Student: The target is a DUF4259 domain-containing protein from Rubritalea: MAAWGTKTFEEDTANDWIQELIDSEDAREFLSESLSIDPGYIEADQAAIVLAASETLIALLDEPRIGVPGELVDWVGDNECDDVSDLPEVALPALAKVLGKESELREIWSDSEDFDGWLENIESMREVITQMAQL

The starting binder is a nanobody: QLQLVETGGGLVKPGGSLRLSCVVSGFSLSLYNMAWVRQAPGKELEWVSDIISSASEIYYADSVKGRFTISTDNAKNTLYLQMSSLKPEDTAVYYCARANDGRLSSVRYWGQGTQVTVSS

Predicted starting complex, target first:
């Protein structure tokens, strides 16, 4: 996985995921699948997809955060995605998994000087999603 | 600016209990591997327990399972270790530590330690 920053879309997997979302036949189902994780160890690509889907939920249910690419912002503004208001409750355990000990993405970032920045991005995302899940 | 300050150590008889506290300042503890690491006299550092409270994930060394309980109070930015059924082999300096993962080499910040002595 190639990354150039700590923000969600500053790496290749998340950016490739945007095109898959845009090309999907059922965006709600694609988002739900992106947030679906198996028990146990989560691989870095799946963790990056969880983060991308979580950012997209924020963009759909509130407003796009700084750093969301323009093509995703445009898709959110133009799209007729089915109701995703239940998906924050799905995203929270997935985000906890990405932040956990059995996360390849956390392992990669834990050796980096940018670890604190990576954690801060995800925690800020989790705070927004937590508020949305309580509505 | 980052500080980890342990309290609660002391002398206790075998079978007794103690509660260690670690008040942290300068960062929020919930996202890191917050750990208790101990060093018995003449021994190497031993990773006793750690918690990532944001992920609800806890580890205990086999030597302390069932006797020690790690926890946090995020509102007070405080890490705890509840020790019960204490044994003489639990005698050690206990350190609060912030680590990036579950390895000693990943510890970035240490407290000064608090002495626990278990003796008849």

Where do they meet?

Tutor: Nothing here has been made or assayed, so structures and outcomes alike are predictions. The target's site is mostly helical: hydrophobic L99, F115 and L119 lie among acidic D116, E120, E123 and E127 and basic R106 and R126. Its loops contribute G100, K101, E102 and D111. Numbering is sequential along each chain, without an antibody scheme.

Student: The first candidate mutates the binder with Y32→L/S54→K/D101→P. In CDR1, Y32 rests on target F115 and L119 and hydrogen-bonds to D116. In CDR2, S54 grazes target A96, L99 and R126, while CDR3's D101 sits near target D111.

Tutor: It ranks far below the start, with no reliable pose. Losing the tyrosine's ring and hydroxyl may outweigh any relief of repulsion between the aspartates, though either other mutation could contribute.

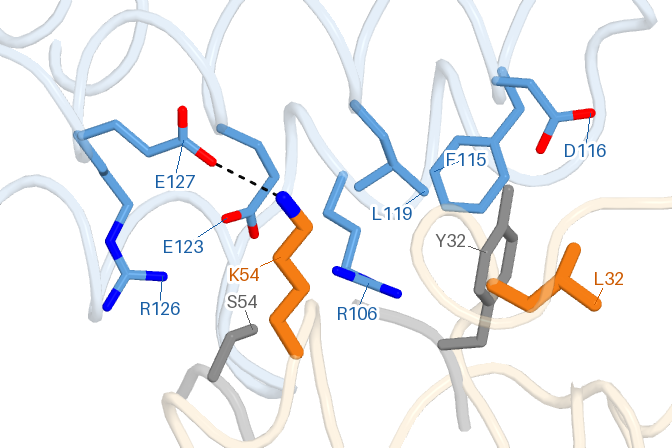
Y32→L/S54→K near target F115, D116 and R126, with old side chains gray, new ones orange and target residues blue. These views use one predicted model apiece and draw its polar contacts as dashes; the text counts only contacts that most of the models share.

Student: What about N33→I/I52→L/N100→D? N33 brushes target K101 and R106, I52 leans on K101, and N100 touches target F115 and hydrogen-bonds to the S110 backbone.

Tutor: It ranks about level, so the start stays. I33 meets target K101, and L52 spreads across G100, K101 and R106. D100 keeps only target F115, and binder R103 loses its salt bridge to D111, so gains and losses may cancel.

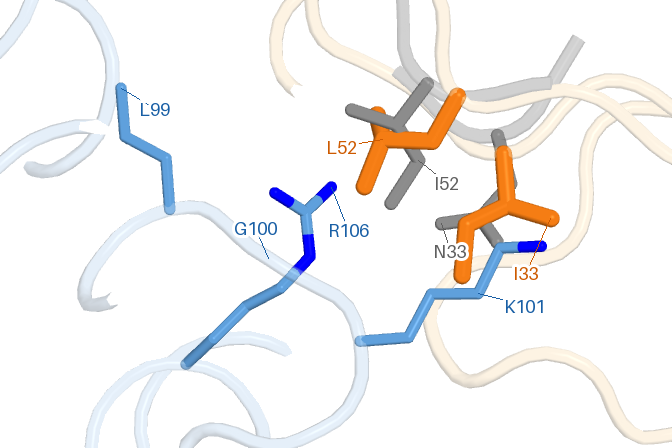
I52→L/N33→I beside target G100, K101 and R106.

Student: And L31→A/I52→D/E57→T? L31 lies against target L119 and E123, its backbone bonded to R106. I52 and E57 both touch target K101, with E57 hydrogen-bonding to its backbone.

Tutor: That is a large predicted loss, without a dependable pose. Shorter side chains probably give up packing in both patches.

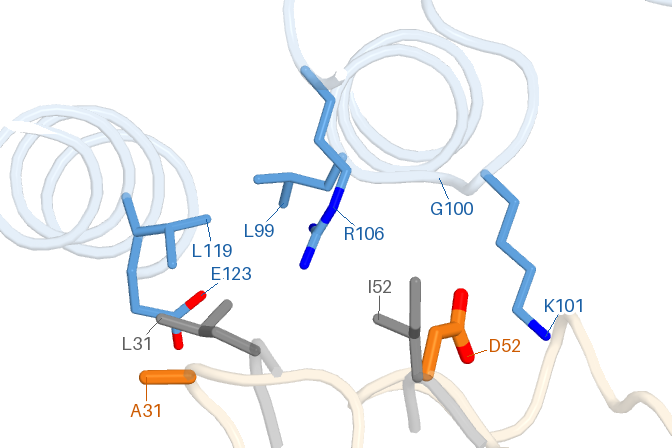
L31→A/I52→D overlaid on the earlier pose, near target K101 and L119.

Student: How does D50→Y/I52→L/E57→A fare? All three old residues contact target K101, D50 through a salt bridge.

Tutor: It scores far below the start and cannot be placed confidently. Since I52→L appears in a level candidate, removing two acids around the target's lysine is the likelier cause.

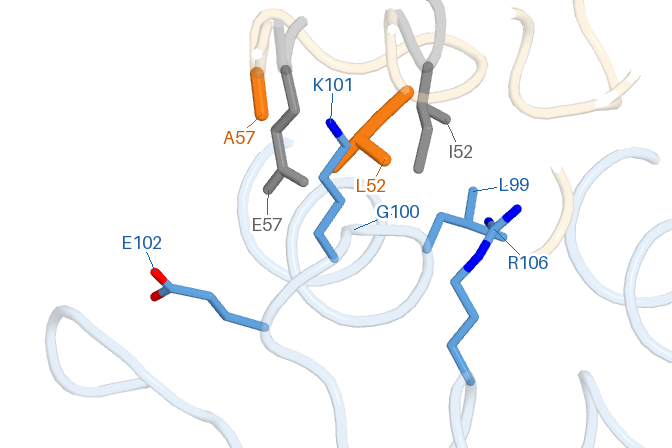
I52→L/E57→A on the earlier pose, beside target G100 and K101.

Student: Next is S28→R/N33→I/S54→A. S28 in CDR1 has no lasting contact, and the other two only skim the target.

Tutor: The modelled interaction gets much stronger, making this the running best. R28 forms salt bridges with target E123 and E127, I33 meets K101, and A54 still only skims. Pairing arginine with an acidic helix plausibly helps most, although no mutation is isolated.

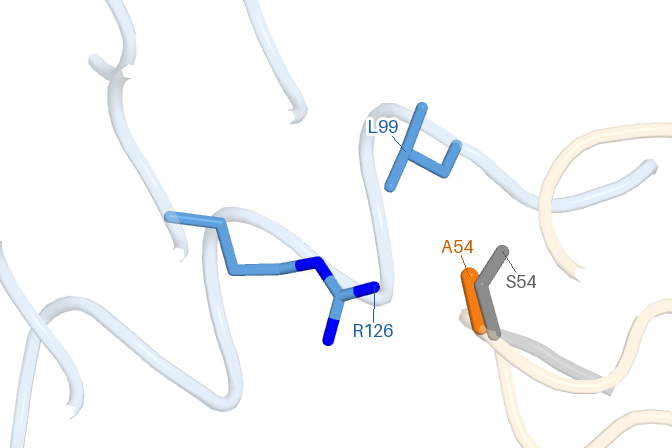
S54→A near target L99 and R126.

Student: Building on that, what of I52→L/G102→K/S105→G? I52 touches target G100 and K101, while neither CDR3 residue has a steady partner.

Tutor: It ranks higher, and all three mutations join the running best. L52 adds target R106, K102 pairs with target E102, and G105 stays free. Binder R28 now reaches target E120, and the backbone of A54 bonds to R126. The gain may reflect a better overall fit.

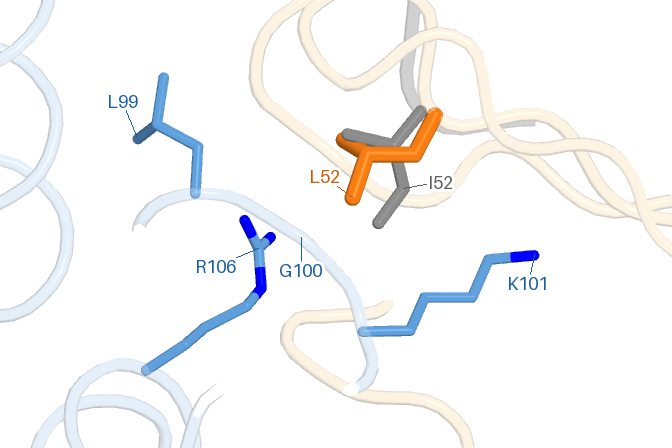
I52→L among target L99, G100, K101 and R106.

Student: Then R28→N/E57→W/I58→V? R28 bridges target E120 and E127, E57 holds the G100–K101 loop, and I58 grazes K101.

Tutor: It falls far below the running best, with no trustworthy pose. Asparagine cannot form those salt bridges, and tryptophan may crowd the loop.

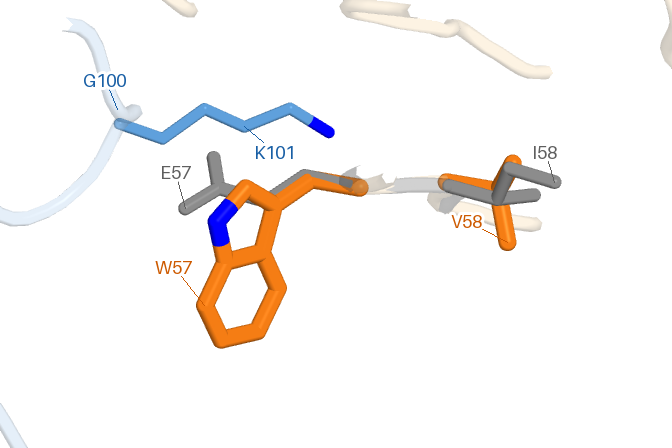
E57→W/I58→V beside target G100 and K101.

Student: What happens with L52→N/R98→L/R103→K? L52 covers target G100, K101 and R106, and the arginines pair with target D116 and D111, respectively.

Tutor: It is predicted to bind much worse, and its placement is uncertain. Lysine preserves the charge at 103, so I suspect the lost leucine packing or R98 salt bridge.

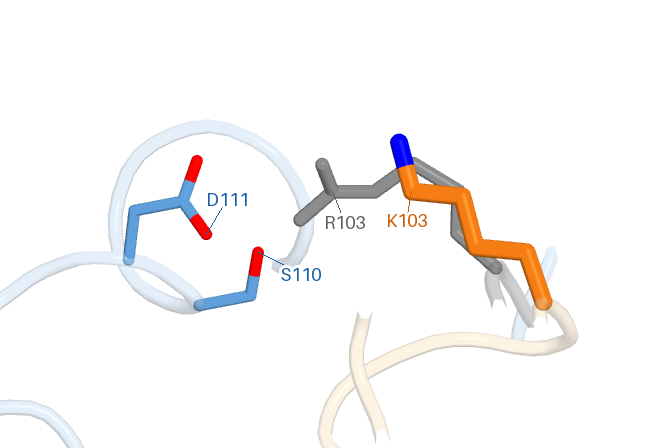
R103→K superimposed on the earlier pose, near target S110 and D111.

Student: Consider L31→K/Y32→F/A99→R. L31 and Y32 share target L119, Y32 bonds to D116, and A99 lightly touches R106.

Tutor: The predicted loss is large, and no clear pose emerges. Phenylalanine lacks the bonding hydroxyl, and new positive charges near target R106 may be unwelcome.

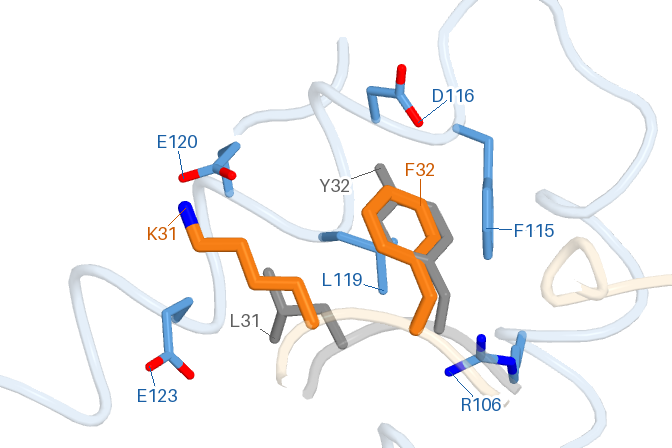
L31→K/Y32→F on the earlier pose, near target R106, D116 and L119.

Student: And Y32→I/A55→L/K102→N? Y32 engages target F115, D116 and L119, A55 skims A96, L99 and G100, and K102 pairs with target E102.

Tutor: It ranks lower. L55 settles against target A96 and L99, and N102 against K101, but I32 only brushes R106 and L119. The added packing apparently cannot repay the lost contacts, including binder R28's bridge to E120.

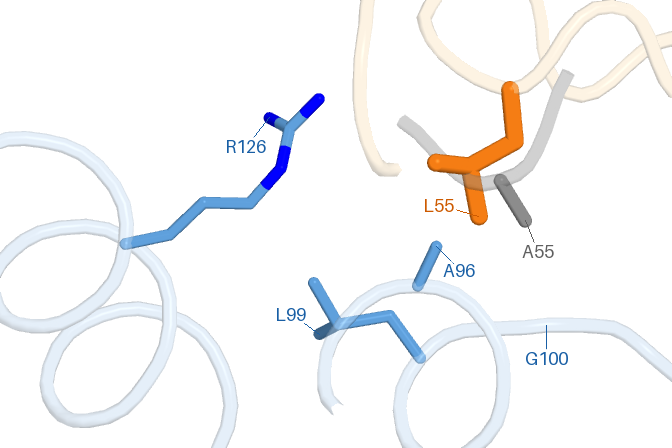
A55→L beside target A96, L99 and G100.

Student: How about I33→Y/K102→G/R108→K? I33 rests on target K101, K102 bridges E102, and R108 grazes S110 and D111.

Tutor: The modelled interaction gets much weaker. Y33 bonds to the target's K101 backbone and reaches R106, while G102 and K108 have no steady partners. Binder D50 loses its bridge to K101, and R28 its bridge to E120, so the bulky ring may displace useful contacts.

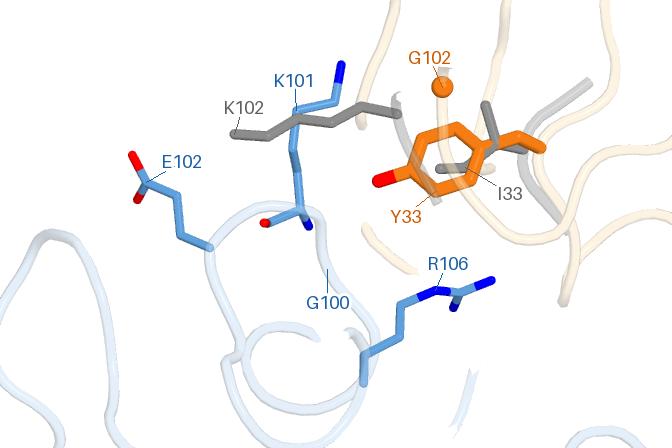
I33→Y/K102→G near target K101, E102 and R106.

Student: What does L31→Y/Y32→K/R103→N do? The first two old residues cover target L119 and its neighbors, and R103 pairs with target D111.

Tutor: It ranks far lower. Y31 touches target L99, E123 and R126, K32 bridges D116, and N103 is unpaired. But position 31 leaves target L119 and position 32 leaves F115, suggesting that a salt bridge is a poor substitute for this hydrophobic packing.

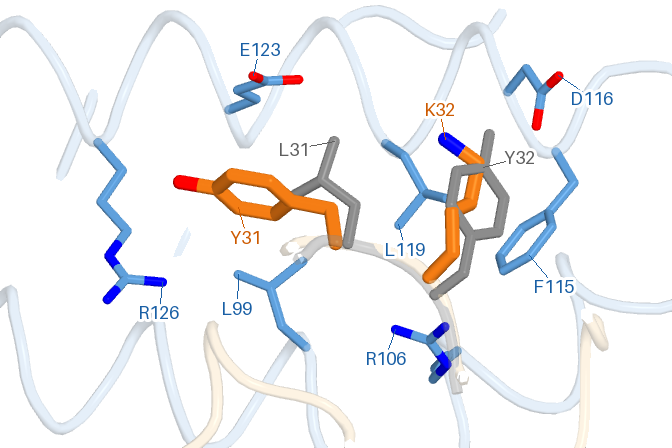
L31→Y/Y32→K among target L99, F115, D116 and L119.

Student: Take Y32→R/L52→K/I58→V. Y32 sits on target F115 and L119, L52 on G100, K101 and R106, and I58 just reaches K101.

Tutor: It scores far below the running best, with no credible pose. The aromatic ring is gone, and the target's K101 and R106 may repel the new lysine.

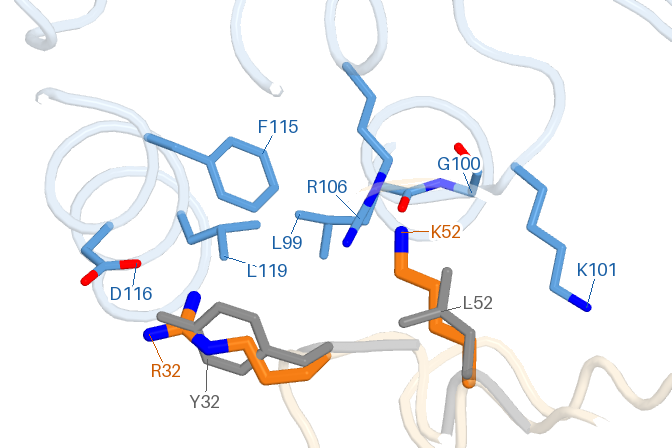
Y32→R/L52→K overlaid on the earlier pose, near target K101, R106 and F115.

Student: And N100→D/K102→L/R103→G? N100 bonds to target R106 and S110 and touches F115, while the other two bridge target E102 and D111.

Tutor: The ranking is essentially unchanged, so the running best stays. D100 keeps target F115, L102 leans on K101, and G103 has no stable contact. Both salt bridges seem dispensable, at least in this combination.

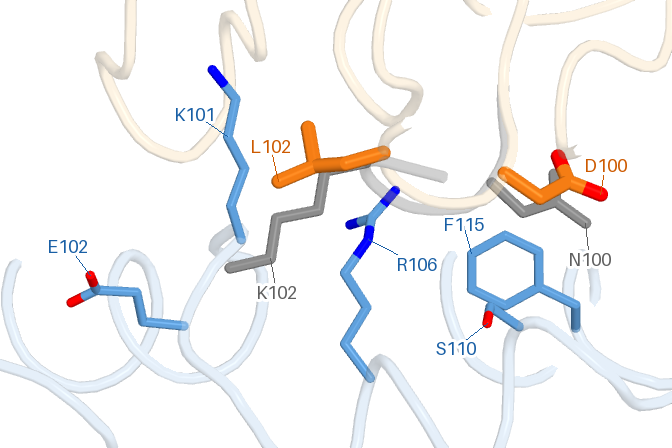
N100→D/K102→L near target K101, E102, S110 and F115.

Student: What about I33→L/R103→T/R108→K? I33 touches target K101, R103 bridges D111, and R108 skims S110 and D111.

Tutor: That is a predicted loss. L33 still touches target K101, while T103 and K108 lack partners. Elsewhere, binder R28, L52 and R98 lose contact with target E120, K101 and D116, respectively. Those losses may matter, but the local contacts do not explain them.

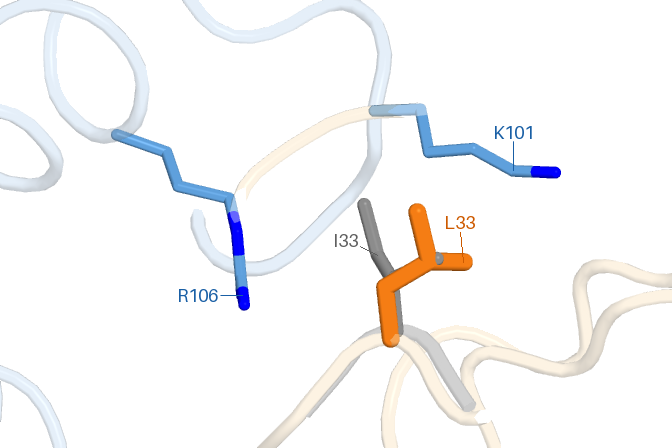
I33→L beside target K101 and R106.

Student: How does L31→V/A54→G/Y59→W compare? L31 lies on target L119 and E123, the backbone of A54 bonds to R126, and Y59 grazes K101.

Tutor: It is predicted to bind worse. V31 keeps leucine's contacts and adds target L99, W59 remains marginal, and G54 loses the R126 bond. Binder R28 also releases target E120, and L52 releases R106. Glycine's flexibility might loosen the fit.

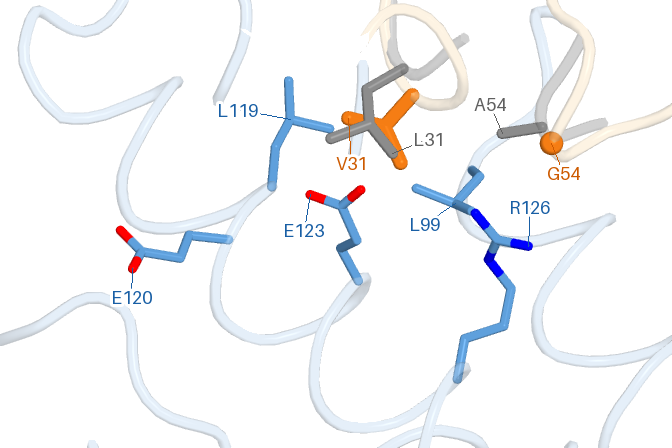
L31→V/A54→G near target L99, L119, E123 and R126.

Student: Which design is best overall?

Tutor: The one combining S28→R/N33→I/S54→A with I52→L/G102→K/S105→G: QLQLVETGGGLVKPGGSLRLSCVVSGFRLSLYIMAWVRQAPGKELEWVSDILSAASEIYYADSVKGRFTISTDNAKNTLYLQMSSLKPEDTAVYYCARANDKRLGSVRYWGQGTQVTVSS

It ranks far above the start, with moderate confidence in its predicted interface.

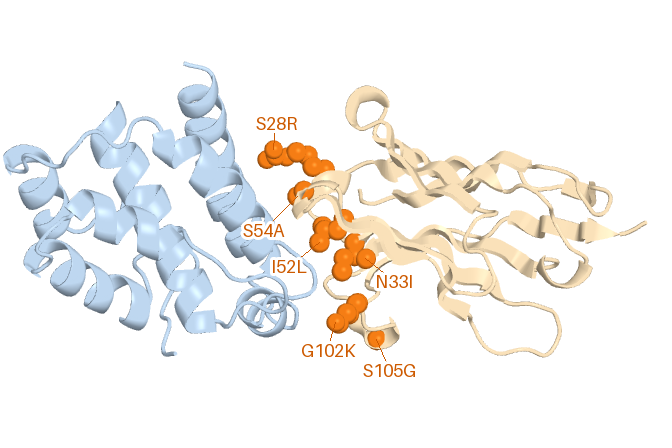
The final complex, with the target pale blue, the binder pale orange and side chains differing from the start as orange spheres.

Student: So what does this target want from a binder?

Tutor: Mutations come in groups, so individual preferences are inferences. In CDR1, the predictions favor arginine at 28 facing the target's acidic helix, leucine at 31 against target L119, and tyrosine at 32, whose ring covers F115 and L119 while its hydroxyl can reach D116. Binder R98 also pairs with that aspartate.

Around target K101, they favor aliphatic side chains at binder positions 33 and 52, suited to lysine's hydrocarbon stem, with acids at 50 and 57. Alanine fits at 54, while CDR3 positions 100, 102 and 103 look more forgiving.

They disfavor candidates that replace binder Y32, put polar or charged residues at 52, strip the acids around target K101, or add aromatic bulk at 33 or 57.